Tuning a nanobody against dihydroneopterin aldolase

The starting design is a nanobody that lies across several strands and a neighbouring helix of its target, dihydroneopterin aldolase from Methanosarcinales.

Target: MKHRIISSGEQAVFEAGIKLGALYHQFTGAPISPTSVDSMEKAIEESIALQPYVINITVKIDRDIINARLNKFGYCEIEGRMLDITLITRVGCSTATVRLSYDSKLEYPLMKILQIEEN

Starting nanobody: QVQLQESGGGLVQTGGSLRLSCKASGRTSGIFQMAWSRQAPGKQREFVASIKVDTGSSYYSGSVKGRFTVSRDNAKETVYLQMNDLKPEDSAVYYCAAITEDYDDDDKTVKLYWGRGTQVTVSS

The nanobody's CDR2 loop reaches the charged helix, CDR1 and CDR3 rest on the strands, and framework residues cover the target's Ile55. Numbering is sequential along each chain, rather than following an antibody scheme. All structures and outcomes here come from computational prediction, not from experiment. Each trial alters the nanobody and is compared with the parent sequence, the best design up to that point.

1. What happens with Q33H, in CDR1, where glutamine packs against the target's Thr58 and hydrogen-bonds to it? The substitution is predicted to be severely damaging. No reliable binding pose emerges, perhaps because a rigid ring cannot reproduce the amide's bonding geometry.

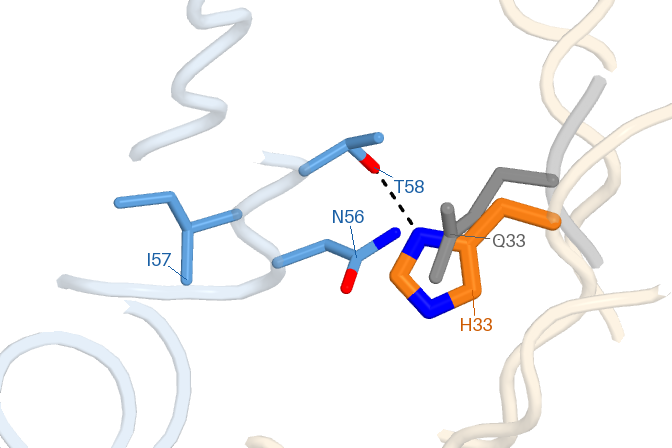
Q33H beside the target's Asn56, Ile57 and Thr58, with the old side chain gray, the new one orange and target residues blue. Each close-up shows one of several predicted models, with close polar atoms joined by dashes; the discussion ignores those that don't recur across predictions.

2. How do K108L and L112K fare together in CDR3? Lys108 forms a salt bridge with the target's Asp84, while Leu112 rests on the target's Ile88. The pair is predicted to be highly damaging, leaving the pose uncertain. Either removing the salt bridge or putting a charge against isoleucine could be responsible.

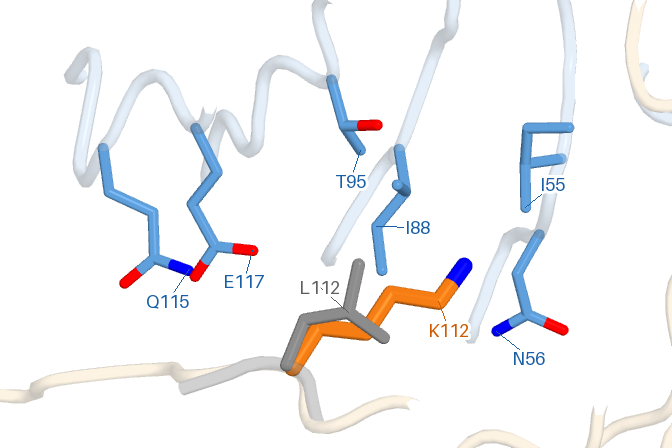
L112K, laid onto the parent's pose, near the target's Ile88, Thr95 and Glu117.

3. What does S50Y do in CDR2, where serine hydrogen-bonds to the target's Asn56? Severe damage is predicted, and the nanobody finds no convincing placement. Tyrosine keeps a hydroxyl, but its ring probably needs more room than this site offers.

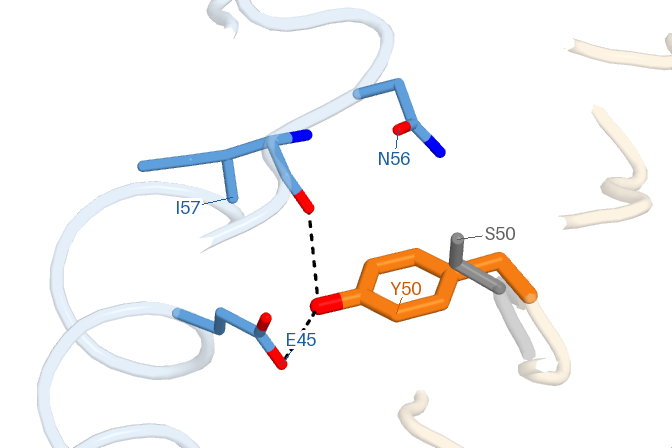
S50Y with the target's Glu45, Asn56 and Ile57.

4. Can I99P stand in for the CDR3 isoleucine that lies against the target's Asn56 and Ile88? Proline is predicted to be very damaging. With no dependable pose to inspect, the likely explanations are lost nonpolar packing and a constrained backbone.

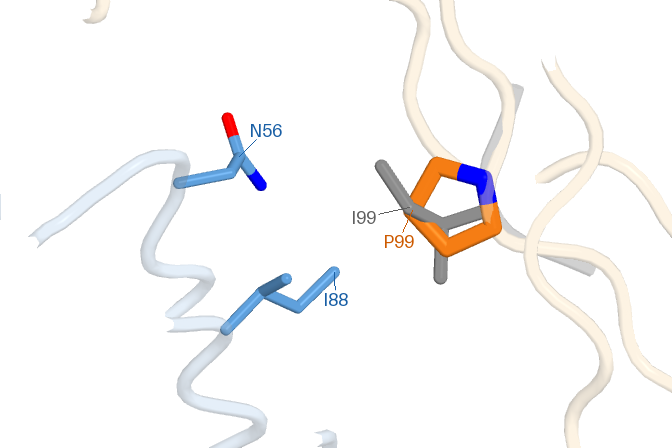
I99P, overlaid on the parent's pose, with the target's Asn56 and Ile88.

5. What follows from F32W, which enlarges the CDR1 ring resting on the target's Thr58? This is predicted to be strongly damaging, and the model cannot settle on a pose. The larger ring may disturb the fit of neighbouring residues.

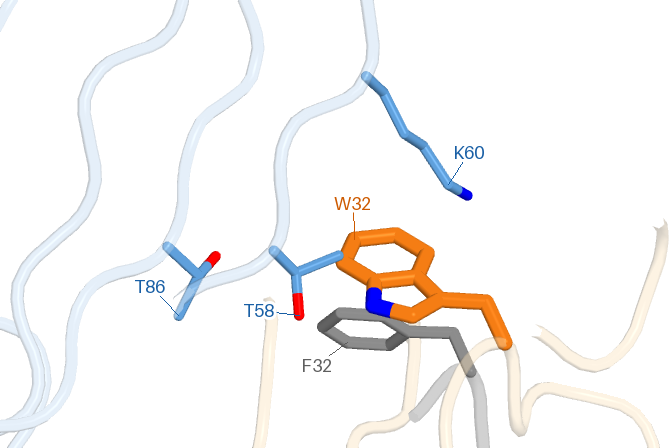
F32W near the target's Thr58, Lys60 and Thr86.

6. Does Q33E, which turns the amide bonded to the target's Thr58 into an acid, make a difference? It is predicted to be severely damaging, with no trustworthy pose. Glutamate has nearly the shape of glutamine, so the added charge or the missing hydrogen-bond donor is the likely cause.

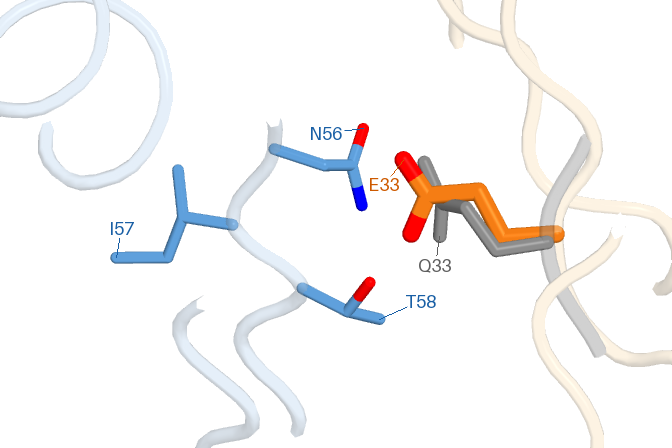
Q33E, placed on the parent's pose, beside the target's Asn56, Ile57 and Thr58.

7. How about S50R, replacing the serine bonded to the target's Asn56 with a long, positive side chain? The prediction is again very damaging. Arginine does form a salt bridge with the target's Glu45, and new hydrogen bonds appear elsewhere. However, the nanobody's Lys52 loses its salt bridge to the target's Glu41, and its Gln33 and Phe47 lose packing. As with tyrosine, bulk here seems to unsettle the surroundings.

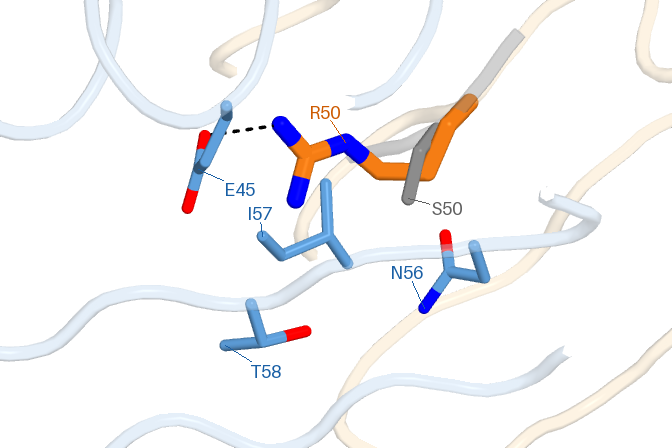
S50R with the target's Glu45, Asn56, Ile57 and Thr58.

8. What is the effect of D107G, at a CDR3 aspartate that only grazes the target's Lys112? It is predicted to be tolerated, with no real change, and is not kept. Glycine makes no lasting contact, suggesting that the aspartate contributes little.

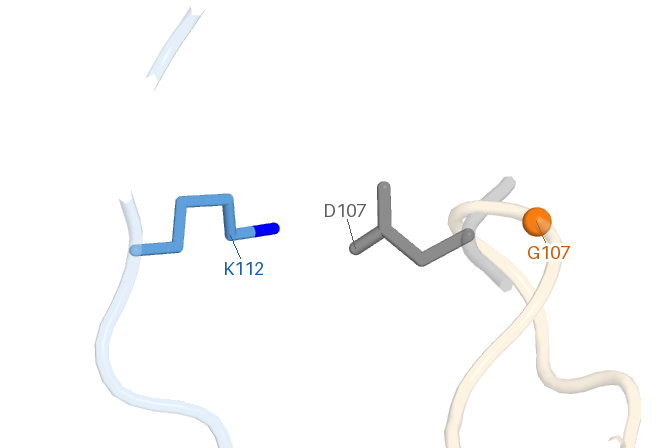
D107G and the target's Lys112.

9. Where does L112V lead, shortening the CDR3 leucine that sits on the target's Ile88? Valine is predicted to be advantageous and joins the parent sequence. It still packs on Ile88, so the contacts do not explain the gain, though a compact, nonpolar side chain may fit more comfortably.

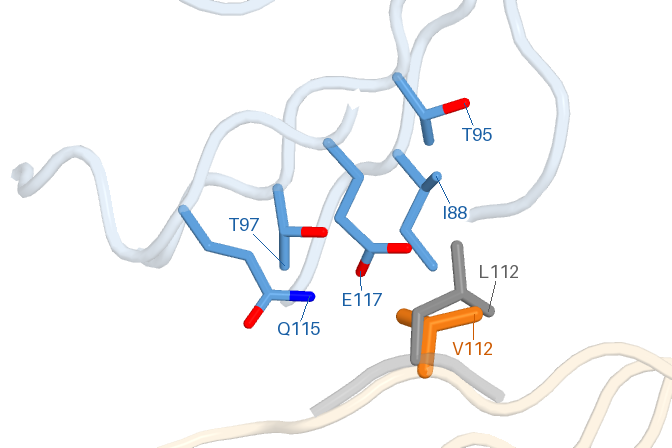
L112V among the target's Ile88, Thr95, Thr97, Gln115 and Glu117.

10. What if F32N and I99D put polar groups where the nanobody packs on the target's Thr58 and Ile88, respectively? Together they are predicted to be highly damaging, and no clear pose remains. Both remove nonpolar surface, but their effects cannot be separated.

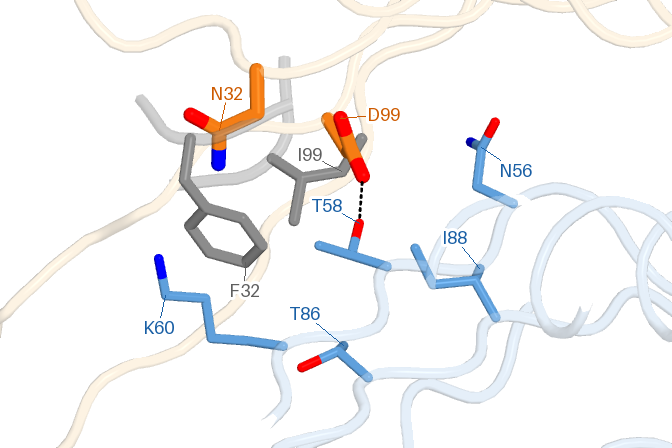
F32N and I99D with the target's Asn56, Thr58, Lys60, Thr86 and Ile88.

11. Does Q33N, shortening the amide that meets the target's Thr58, matter? Asparagine is predicted to be tolerated, performing about like glutamine, which stays in the parent sequence. Both the hydrogen bond and the packing survive. Set beside histidine and glutamate, this suggests that a neutral amide counts for more than its exact length.

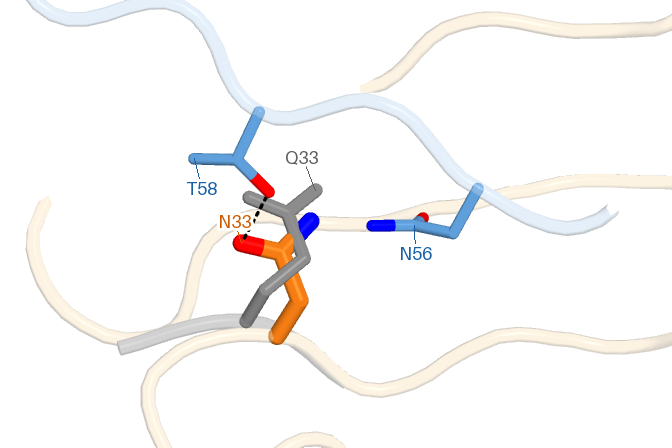
Q33N beside the target's Asn56 and Thr58.

12. What comes of combining V53W and E101Y? Val53 in CDR2 has no stable contact with the target, while Glu101 in CDR3 forms a salt bridge with the target's Arg99. The combination is predicted to be advantageous, and both substitutions enter the parent sequence. Trp53 also makes no steady contact, but Tyr101 hydrogen-bonds to the target's Lys60. The nanobody's Lys108 and Trp114 gain hydrogen bonds to the target's Arg99 and Glu117, respectively, and its Val112 replaces Val110 against the target's Thr97. CDR3 may be better seated, although neither substitution can be credited alone.

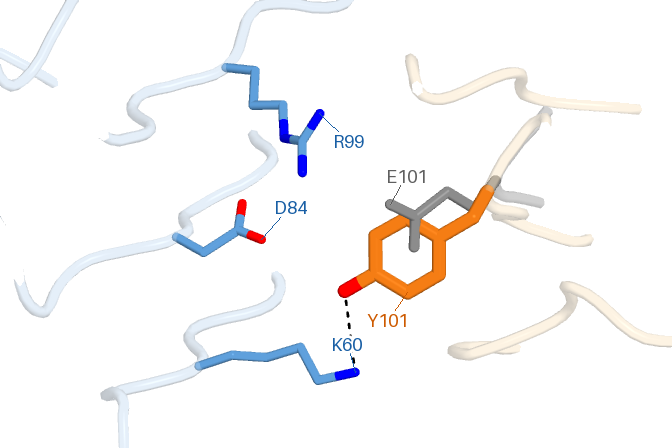
E101Y with the target's Lys60, Asp84 and Arg99.

13. How does S57A fare, at a CDR2 serine that just brushes the target's Lys42? It is predicted to be tolerated, without benefit, so serine stays. Alanine makes no persistent contact, and the nanobody's Ser58 loses its backbone hydrogen bond to that lysine, apparently at little cost.

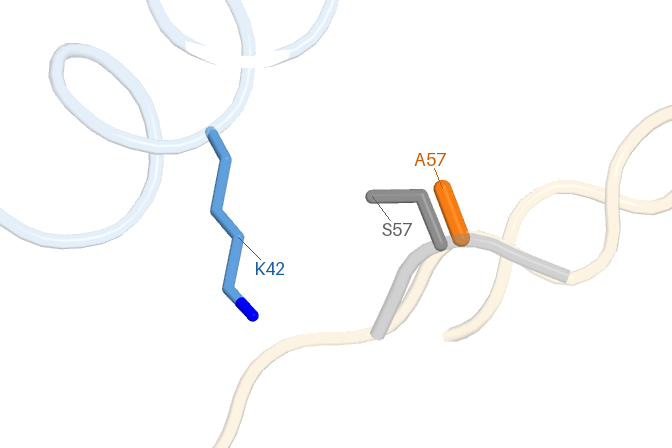
S57A next to the target's Lys42.

14. What does Y59R do in CDR2? Tyrosine packs on the target's Glu45, Glu46, Ala49 and Ile57, and hydrogen-bonds to the target's Asn56 and Ile57 backbone. The swap is predicted to be damaging. Arginine keeps the backbone bond and forms a salt bridge with Glu45, but gives up the Asn56 bond and the packing on Ala49 and Ile57. The nanobody's Ser50 and Ile99 lose contacts too. Charge pairing seems a poor substitute for a ring spanning helix and strand.

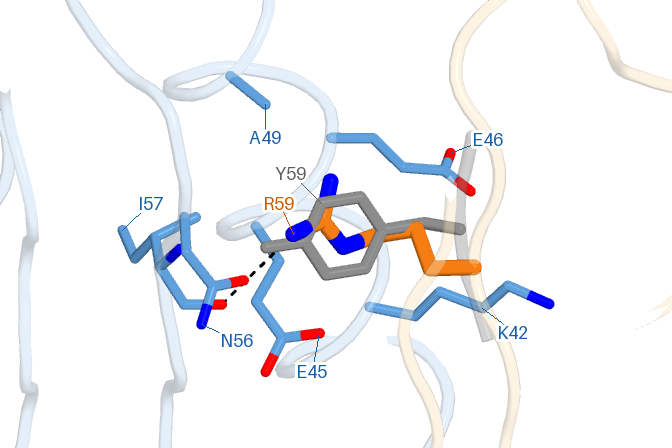
Y59R with the target's Glu45, Glu46, Ala49, Asn56 and Ile57.

15. How do S57I and Y59H work together, changing the serine near the target's Lys42 and the tyrosine between helix and strand? The pair is predicted to be damaging. The new isoleucine packs on the target's Asp38. Histidine stays against the target's Glu45 and Glu46, hydrogen-bonding to the former, but no longer reaches the target's Ala49, Asn56 or Ile57. That shorter reach is a plausible cause, though neither substitution is tested alone.

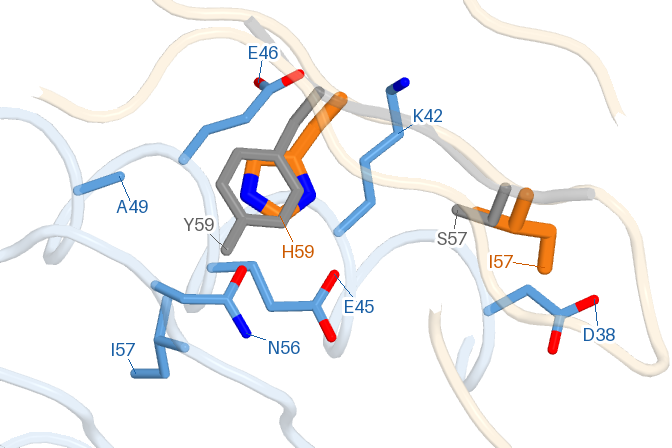
S57I and Y59H near the target's Asp38, Glu45, Glu46, Asn56 and Ile57.

16. What does F32W do in the current parent sequence, where phenylalanine still rests on the target's Thr58? It is predicted to be damaging, though less drastically than before. Tryptophan touches both Thr58 and Lys60 on the target, while the nanobody's Tyr101 loses its bond to that lysine and its Ile99 and Val112 lose packing. The larger ring may be crowding CDR3.

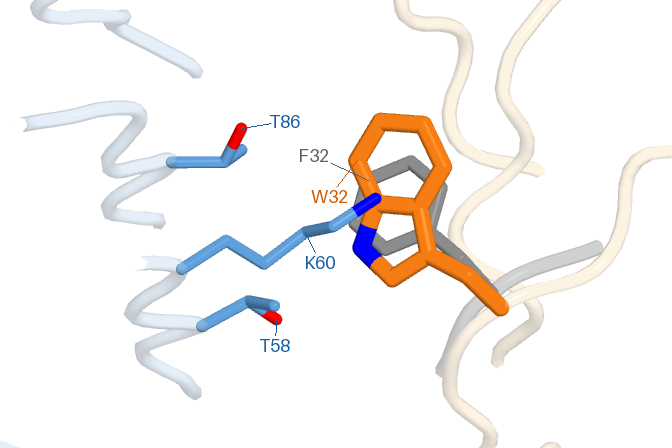
F32W with the target's Thr58, Lys60 and Thr86.

17. What happens when Y59N and I99R replace the tyrosine spanning helix and strand and the isoleucine on the target's Ile88? Severe damage is predicted, with no credible pose. Each removes a packing side chain, so either or both could be to blame.

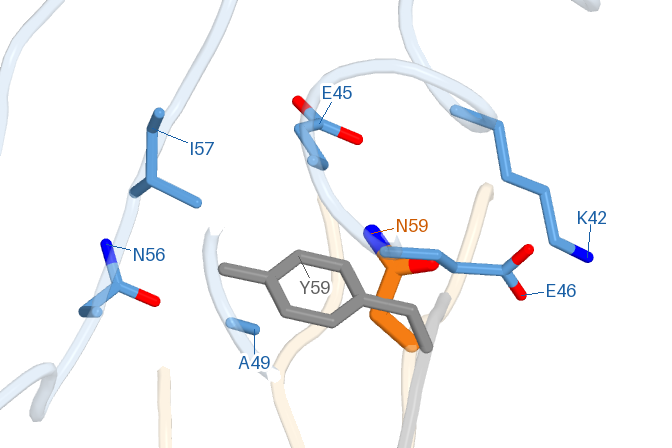
Y59N, laid onto the parent's pose, near the target's Glu45, Glu46, Ala49, Asn56 and Ile57.

The best design comes from trial 12 and carries V53W, E101Y and L112V. It is predicted to be far better than the start, with a confidently modelled interface.

Final nanobody: QVQLQESGGGLVQTGGSLRLSCKASGRTSGIFQMAWSRQAPGKQREFVASIKWDTGSSYYSGSVKGRFTVSRDNAKETVYLQMNDLKPEDSAVYYCAAITYDYDDDDKTVKVYWGRGTQVTVSS

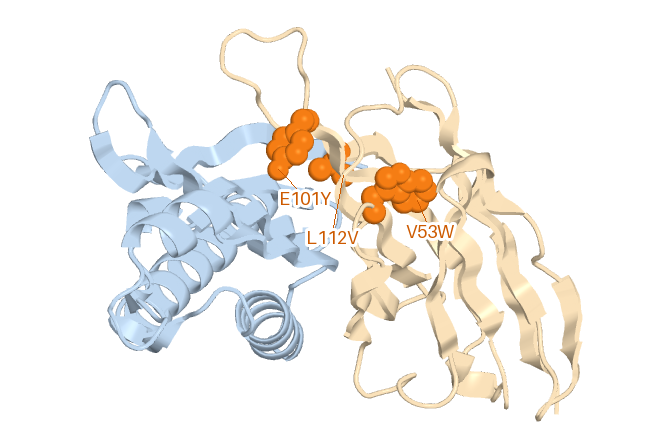
The final complex, with the target pale blue, the nanobody pale orange and the V53W, E101Y and L112V side chains as orange spheres.

Against this target, the predictions favor a close fit along the strand from Ile55 to Lys60. On the nanobody, that means phenylalanine rather than tryptophan at 32, a neutral amide at 33 and a small serine at 50. Tyrosine at 59 links that strand to the helix, where the nanobody's Lys52 pairs with the target's Glu41 and Glu45.

Over the target's Ile88, the predictions favor nonpolar side chains, with isoleucine at nanobody position 99 and valine at 112, while the framework's Phe47 and Trp114 cover the target's Ile55. Tyrosine at 101, tested only alongside Trp53, offers a hydrogen bond to the target's Lys60. Nanobody positions 57 and 107 appear more forgiving. The changes to avoid are bulk at 32 or 50, a ring or an acid at 33, proline at 99, and salt bridges gained at the expense of existing packing.